# A minibinder against an SCP2 domain-containing protein

The starting design is a helical minibinder of 90 residues that lays helices 1 and 4 against its target, an SCP2 domain-containing protein from the TACK group. All structures and binding effects here are computed rather than measured, so they may be mistaken.

Target sequence: MDQPFSNHVSGRYIFGSREWVQAFVDILNSDKEYESAARGWEDPIILAITSLPPPVKEHFKTEQVAVWLDLYHGKCRGFEILSKADEKEAPIVIMGSYDVMKKVALGRLSPTVAVMTGQLKVKGNVAKLLSNAAASSAFVNAIKKVPTEFLA

Starting design: SGFTEKVKNKLMELVLEAINFVYKNRDDGAHNSKEFRKLAERTVKFAEKYSEKAAKIVKEIVKVLKKKGFNEKKLEKLVELIKKLLKVMN

The binder's Leu16, Ile19, Leu78, Val79 and Ile82 gather around the target's Met116, while its Met12, Leu16 and Leu86 cover a neighbouring patch of target Val126, Ala127 and Leu130. Early in helix 1, Glu5 and Asn9 form hydrogen bonds at and beside target Asn125. Further along, Asn20 and Tyr23 rest on target Thr117. Throughout, residues numbered above 90 are the target's, and the rest are the binder's.

## Helices 1 and 4 across the binding face

Trial 1 makes E13R/K83F in the starting design. Glu13 on helix 1 only grazes target Gly124 and Val126, and Lys83 on helix 4 has no lasting contact. The predictions read as a large gain for binding, and this becomes the running best. Arg13 hydrogen-bonds to the backbone of target Val122 and Gly124 and lies against Val126, while Phe83 covers Thr112 and Ala133. The binder's Asn9 also gains a bond to the Gly124 backbone. Arginine suits exposed carbonyls and phenylalanine can bury small side chains, so either mutation may contribute.

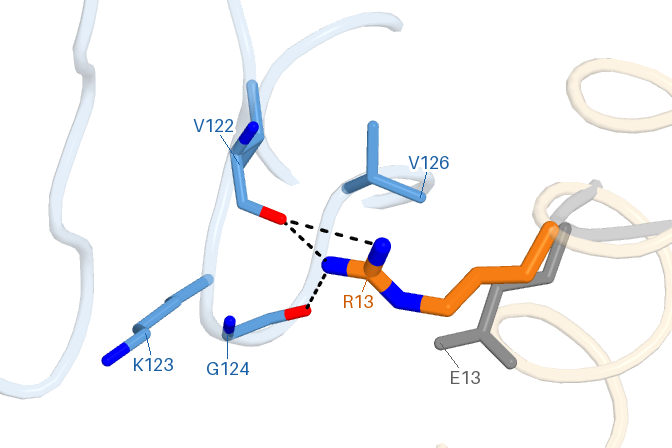
E13R beside target Val122, Gly124 and Val126, with the old side chain gray, the new one orange and target residues blue. Throughout, dashed lines are the polar contacts of just the one model drawn; the text counts only contacts that most of the models share.

Trial 2 tests L86Y on helix 4, where the leucine touches target Ala127 and Leu130. Predicted affinity turns out far lower than for the running best. Tyr86 keeps Ala127 but trades Leu130 for Ser131, and the binder's Phe83 loses target Thr112. The longer, polar-tipped ring probably fits this hydrophobic patch poorly.

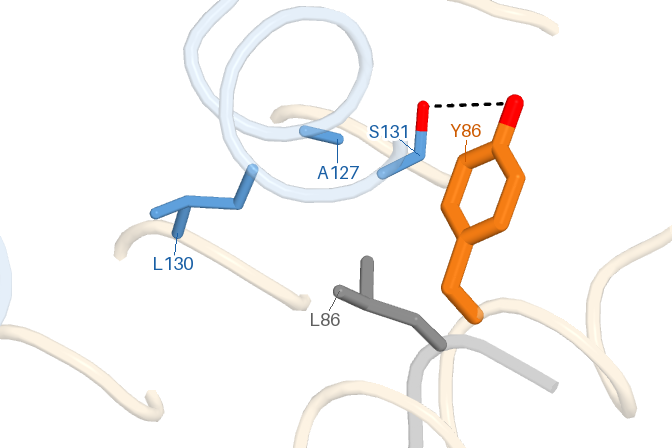
L86Y with target Ala127, Leu130 and Ser131.

Trial 3, L78I/L86I, changes the leucine on target Met116 and the one on Ala127 and Leu130. In the model, this form performs far worse than the running best. Ile78 still meets Met116, while Ile86 keeps Leu130 and shifts from Ala127 to Ser131. Branching nearer the backbone may spoil the fit at either site, even though hydrophobicity is preserved.

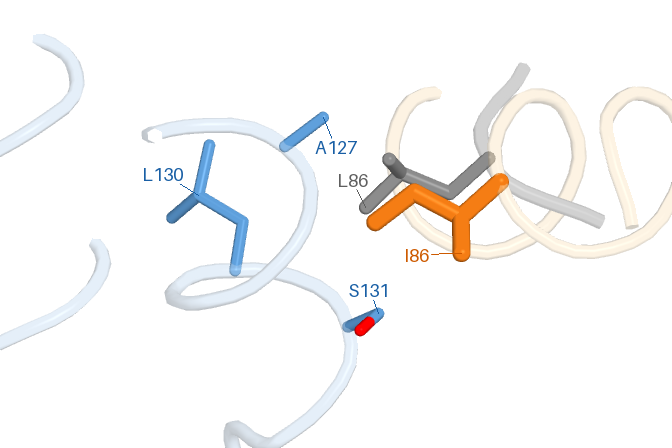
L86I with target Ala127, Leu130 and Ser131.

Trial 4 is R13S/V79Y. Arg13 bonds to the target backbone, and Val79 sits on target Thr112 and Met116. The pair is predicted to render the binder much less potent than the running best. Ser13 merely brushes Val126. Tyr79 keeps the valine's partners, but the binder's Ile19 and Leu78 come off Met116, and Phe83 comes off Thr112. Lost hydrogen bonds and crowding by tyrosine are both plausible causes.

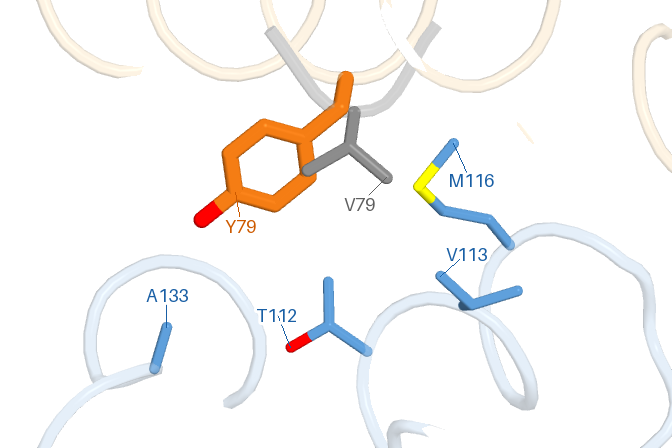
V79Y among target Thr112, Val113, Met116 and Ala133.

Trial 5 makes L16F in the middle of helix 1, where leucine bridges target Met116, Val126 and Leu130. The computed result is a loss for binding relative to the running best. Phe16 holds those contacts and adds Val115, but the binder's Met12 loses Val126 and Leu130. The ring seems to find room at its neighbour's expense.

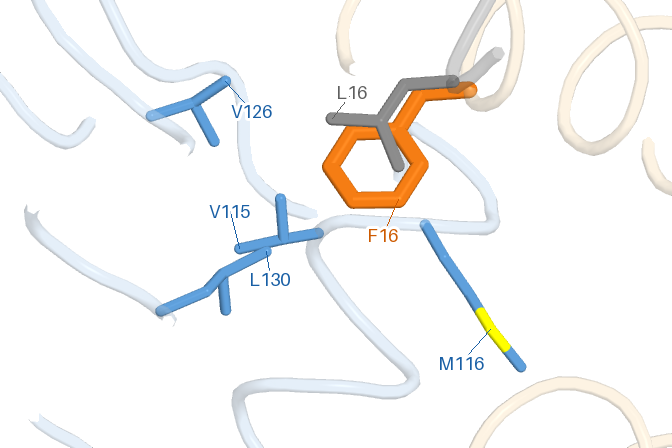
L16F among target Val115, Met116, Val126 and Leu130.

## Helix 2 and the contact face of helix 1

Trial 6 tests R42K on helix 2, where the arginine makes no consistent contact with the target. Modelled affinity turns out essentially unchanged, and the running best stays. Lys42 does not engage the target either, which probably explains why this charge-preserving swap matters little.

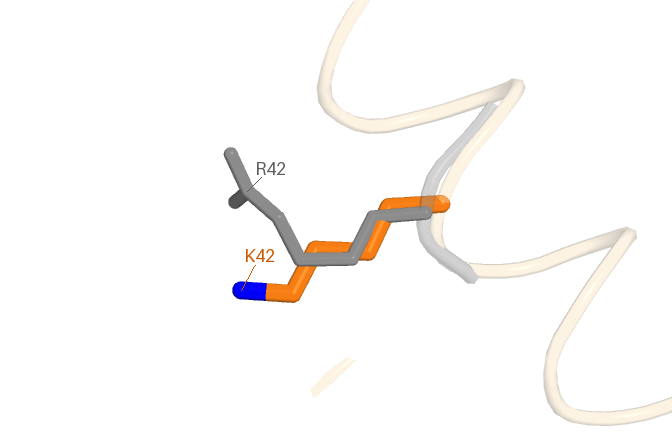
R42K, with no target residue near enough to draw.

Trial 7 is N9S/I19F. Asn9 bonds to the backbone of target Gly124 and Val126 and leans on Asn125, while Ile19 touches Met116. This form is predicted to perform far worse than the running best. Ser9 only skims the target, and Phe19 reaches Thr117 as well as Met116. The binder's Phe83 gains Met116, but Leu16, Leu78 and Val79 lose target Leu130, Met116 and Thr112, respectively. Serine may be too short to make the bonds, and the ring may unsettle the central packing.

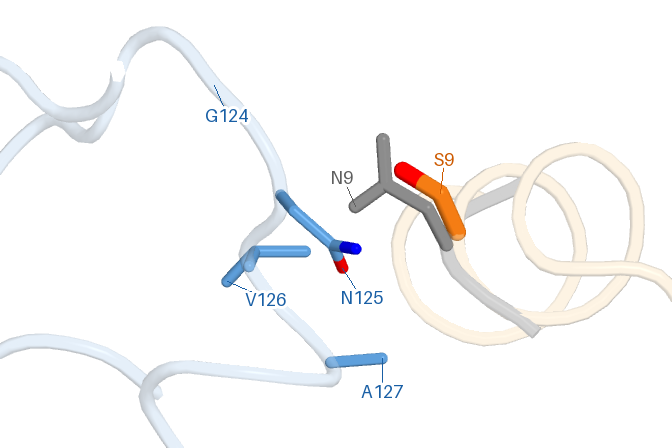
N9S beside target Gly124, Asn125, Val126 and Ala127.

Trial 8, R13T/R37E, replaces the arginine bonded to target Val122 and Gly124, along with a helix 2 arginine that has no regular target partner. The mutations render the binder less potent than the running best in the prediction. Thr13 hardly reaches Val126, and Glu37 stays out of the interface. The missing backbone bonds are the likelier cause, though the charge reversal cannot be excluded.

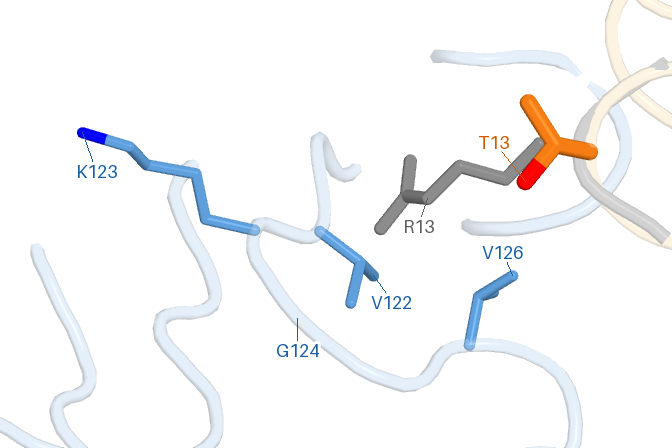
R13T beside target Val122, Lys123, Gly124 and Val126.

Trial 9 makes L16K/Y23Q. Leu16 lies among target Met116, Val126 and Leu130, and Tyr23 touches Thr117 and Gln119 in the running best. The model counts this as a large loss for binding. The binder docks differently, with Lys16 on target Thr117 and Gln23 bonded to the Arg108 backbone while touching Leu109, Ser110 and Val113. The cost of burying a charge at position 16 may be what disfavors the original arrangement.

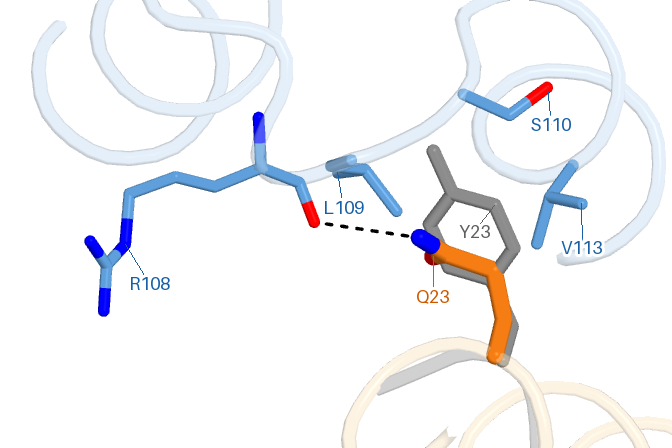
Y23Q with target Arg108, Leu109, Ser110 and Val113, the old binder overlaid on the new pose.

Trial 10 tests L39K, at a helix 2 leucine with no persistent target contact. Predicted affinity comes out about the same, so the running best keeps Leu39. Lys39 also finds no partner on the target, suggesting that a new charge is tolerated here, off the binding face.

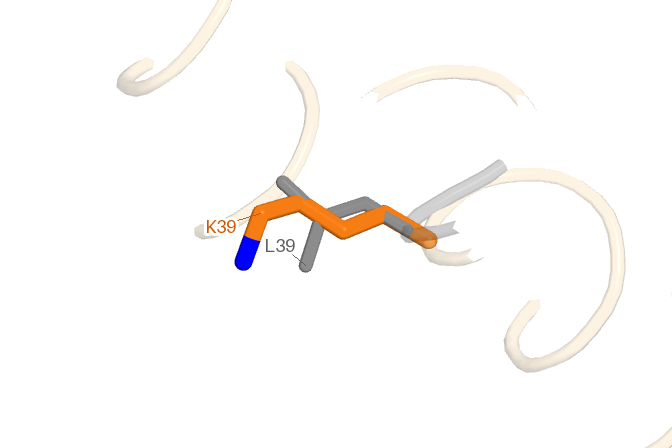
L39K, with no target residue within drawing range.

Trial 11 makes N20S on helix 1, where the asparagine rests on target Thr117. This form is predicted to perform better than the running best and takes its place, carrying E13R/K83F forward too. Ser20 also rests on Thr117, so the contacts do not explain the gain. A smaller side chain may simply fit more easily.

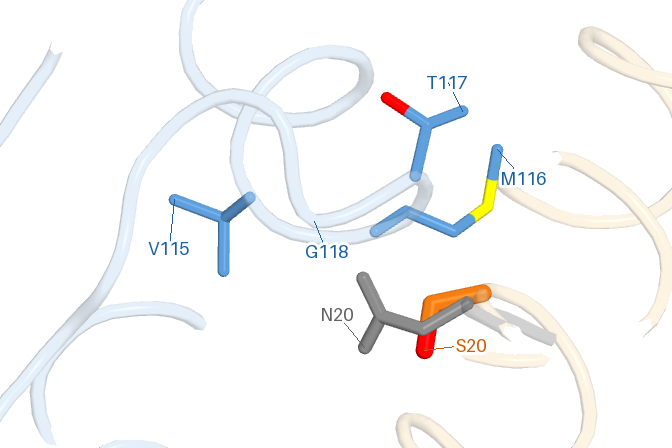
N20S near target Met116, Thr117 and Gly118.

## The hydrophobic patch and the Asn125 loop

Trial 12 tests V79F, at the helix 4 valine on target Thr112 and Met116. It renders the binder far less potent than the running best in the model. Phe79 touches the same residues, but the binder's Leu75 loses its contact with Met116. Together with the tyrosine in trial 4, this suggests too little room for an aromatic ring.

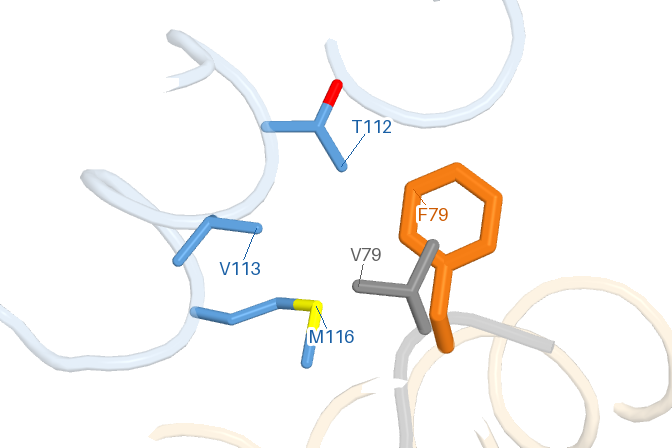
V79F with target Thr112, Val113 and Met116.

Trial 13 makes M12W, where methionine spans target Val126, Ala127 and Leu130. Set against the running best, this is a large predicted loss for binding. Trp12 keeps only Ala127 and Leu130. The binder's Leu86 picks up target Ser131, but Asn9 loses its Gly124 bond, Leu16 loses Leu130 and Leu75 loses Met116. Such scattered changes suggest that the bulky indole shifts both helices against the target.

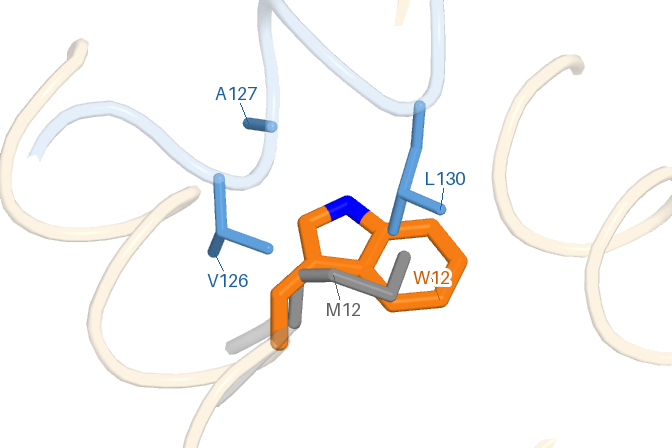
M12W with target Val126, Ala127 and Leu130.

Trial 14, E5L, replaces the glutamate that hydrogen-bonds to target Asn125. Computed affinity turns out roughly unchanged, and the mutation is not kept. Leu5 scarcely meets Asn125, and the binder's Asn9 loses its bond to Gly124. These particular bonds apparently add little, perhaps because water competes for them at the rim.

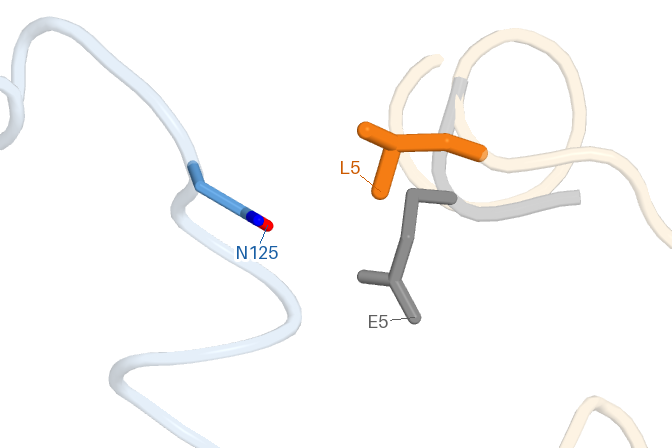
E5L beside target Asn125.

Trial 15 is L16H/L75F. Leu16 contacts target Met116, Val126 and Leu130, and Leu75 contacts Val113 and Met116. The modelled form performs far worse than the running best. His16 bonds to the Val115 backbone and keeps Met116 but leaves Val126 and Leu130, while Phe75 trades Met116 for Thr117. The binder also loses the Glu5 bond to Asn125, the Asn9 bond to Gly124 and the Met12 contact with Val126. The new hydrogen bond probably cannot repay the lost hydrophobic packing, though neither mutation is tested alone.

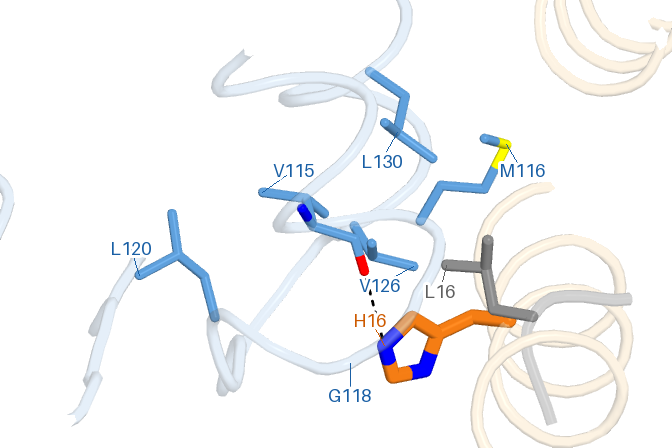
L16H among target Val115, Met116, Val126 and Leu130.

Trial 16 tests M12I, at the methionine lying across target Val126, Ala127 and Leu130. It is predicted to leave the binder about as potent as before, and the running best stands. Ile12 touches only Ala127, so the contacts do not account for this tolerance. Given the tryptophan result, avoiding bulk may matter more here than covering the whole patch.

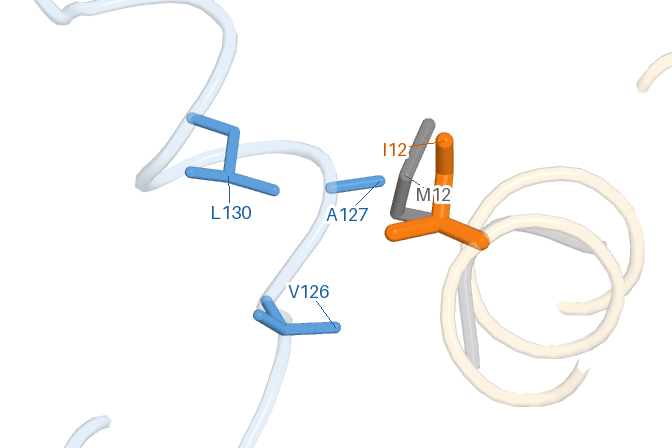
M12I with target Val126, Ala127 and Leu130.

## The whole interface

The best design overall is E13R/N20S/K83F. It is predicted to bind far better than the starting design, with a confidently modelled interface.

Final design: SGFTEKVKNKLMRLVLEAISFVYKNRDDGAHNSKEFRKLAERTVKFAEKYSEKAAKIVKEIVKVLKKKGFNEKKLEKLVELIFKLLKVMN

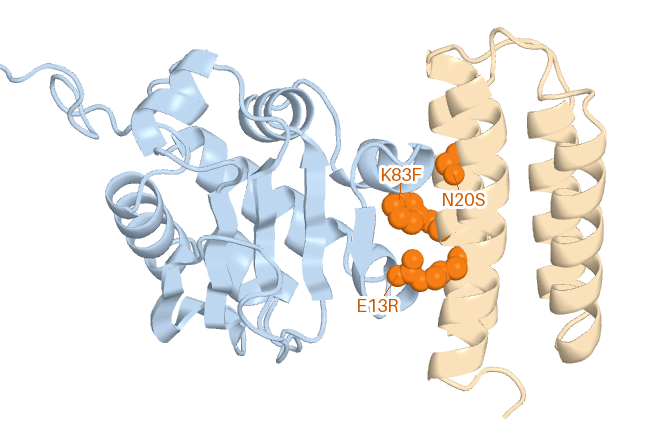
The final complex, with the target pale blue, the binder pale orange and the E13R/N20S/K83F side chains as orange spheres.

The predictions favor a closely fitted, mostly aliphatic surface over target Met116, Val126, Ala127 and Leu130. The binder supplies it through Leu16, Val79 and Leu86, supported by Ile19, Leu75, Leu78, Ile82 and methionine or isoleucine at position 12. Beside that core, they favor polar side chains that reach the target backbone between Val122 and Val126, as Arg13 and Asn9 do, and Phe83 over target Thr112 and Ala133. The evidence for those three comes only from paired mutations. At position 20, next to target Thr117, serine is preferred to asparagine.

The predictions disfavor aromatic rings at binder positions 12, 16, 79 and 86. Less certainly, they also disfavor polar or charged residues at 16, short side chains at 9 and 13, and isoleucine at 78 and 86 together. Positions 5, 39 and 42 accept the substitutions tried with little predicted effect on binding.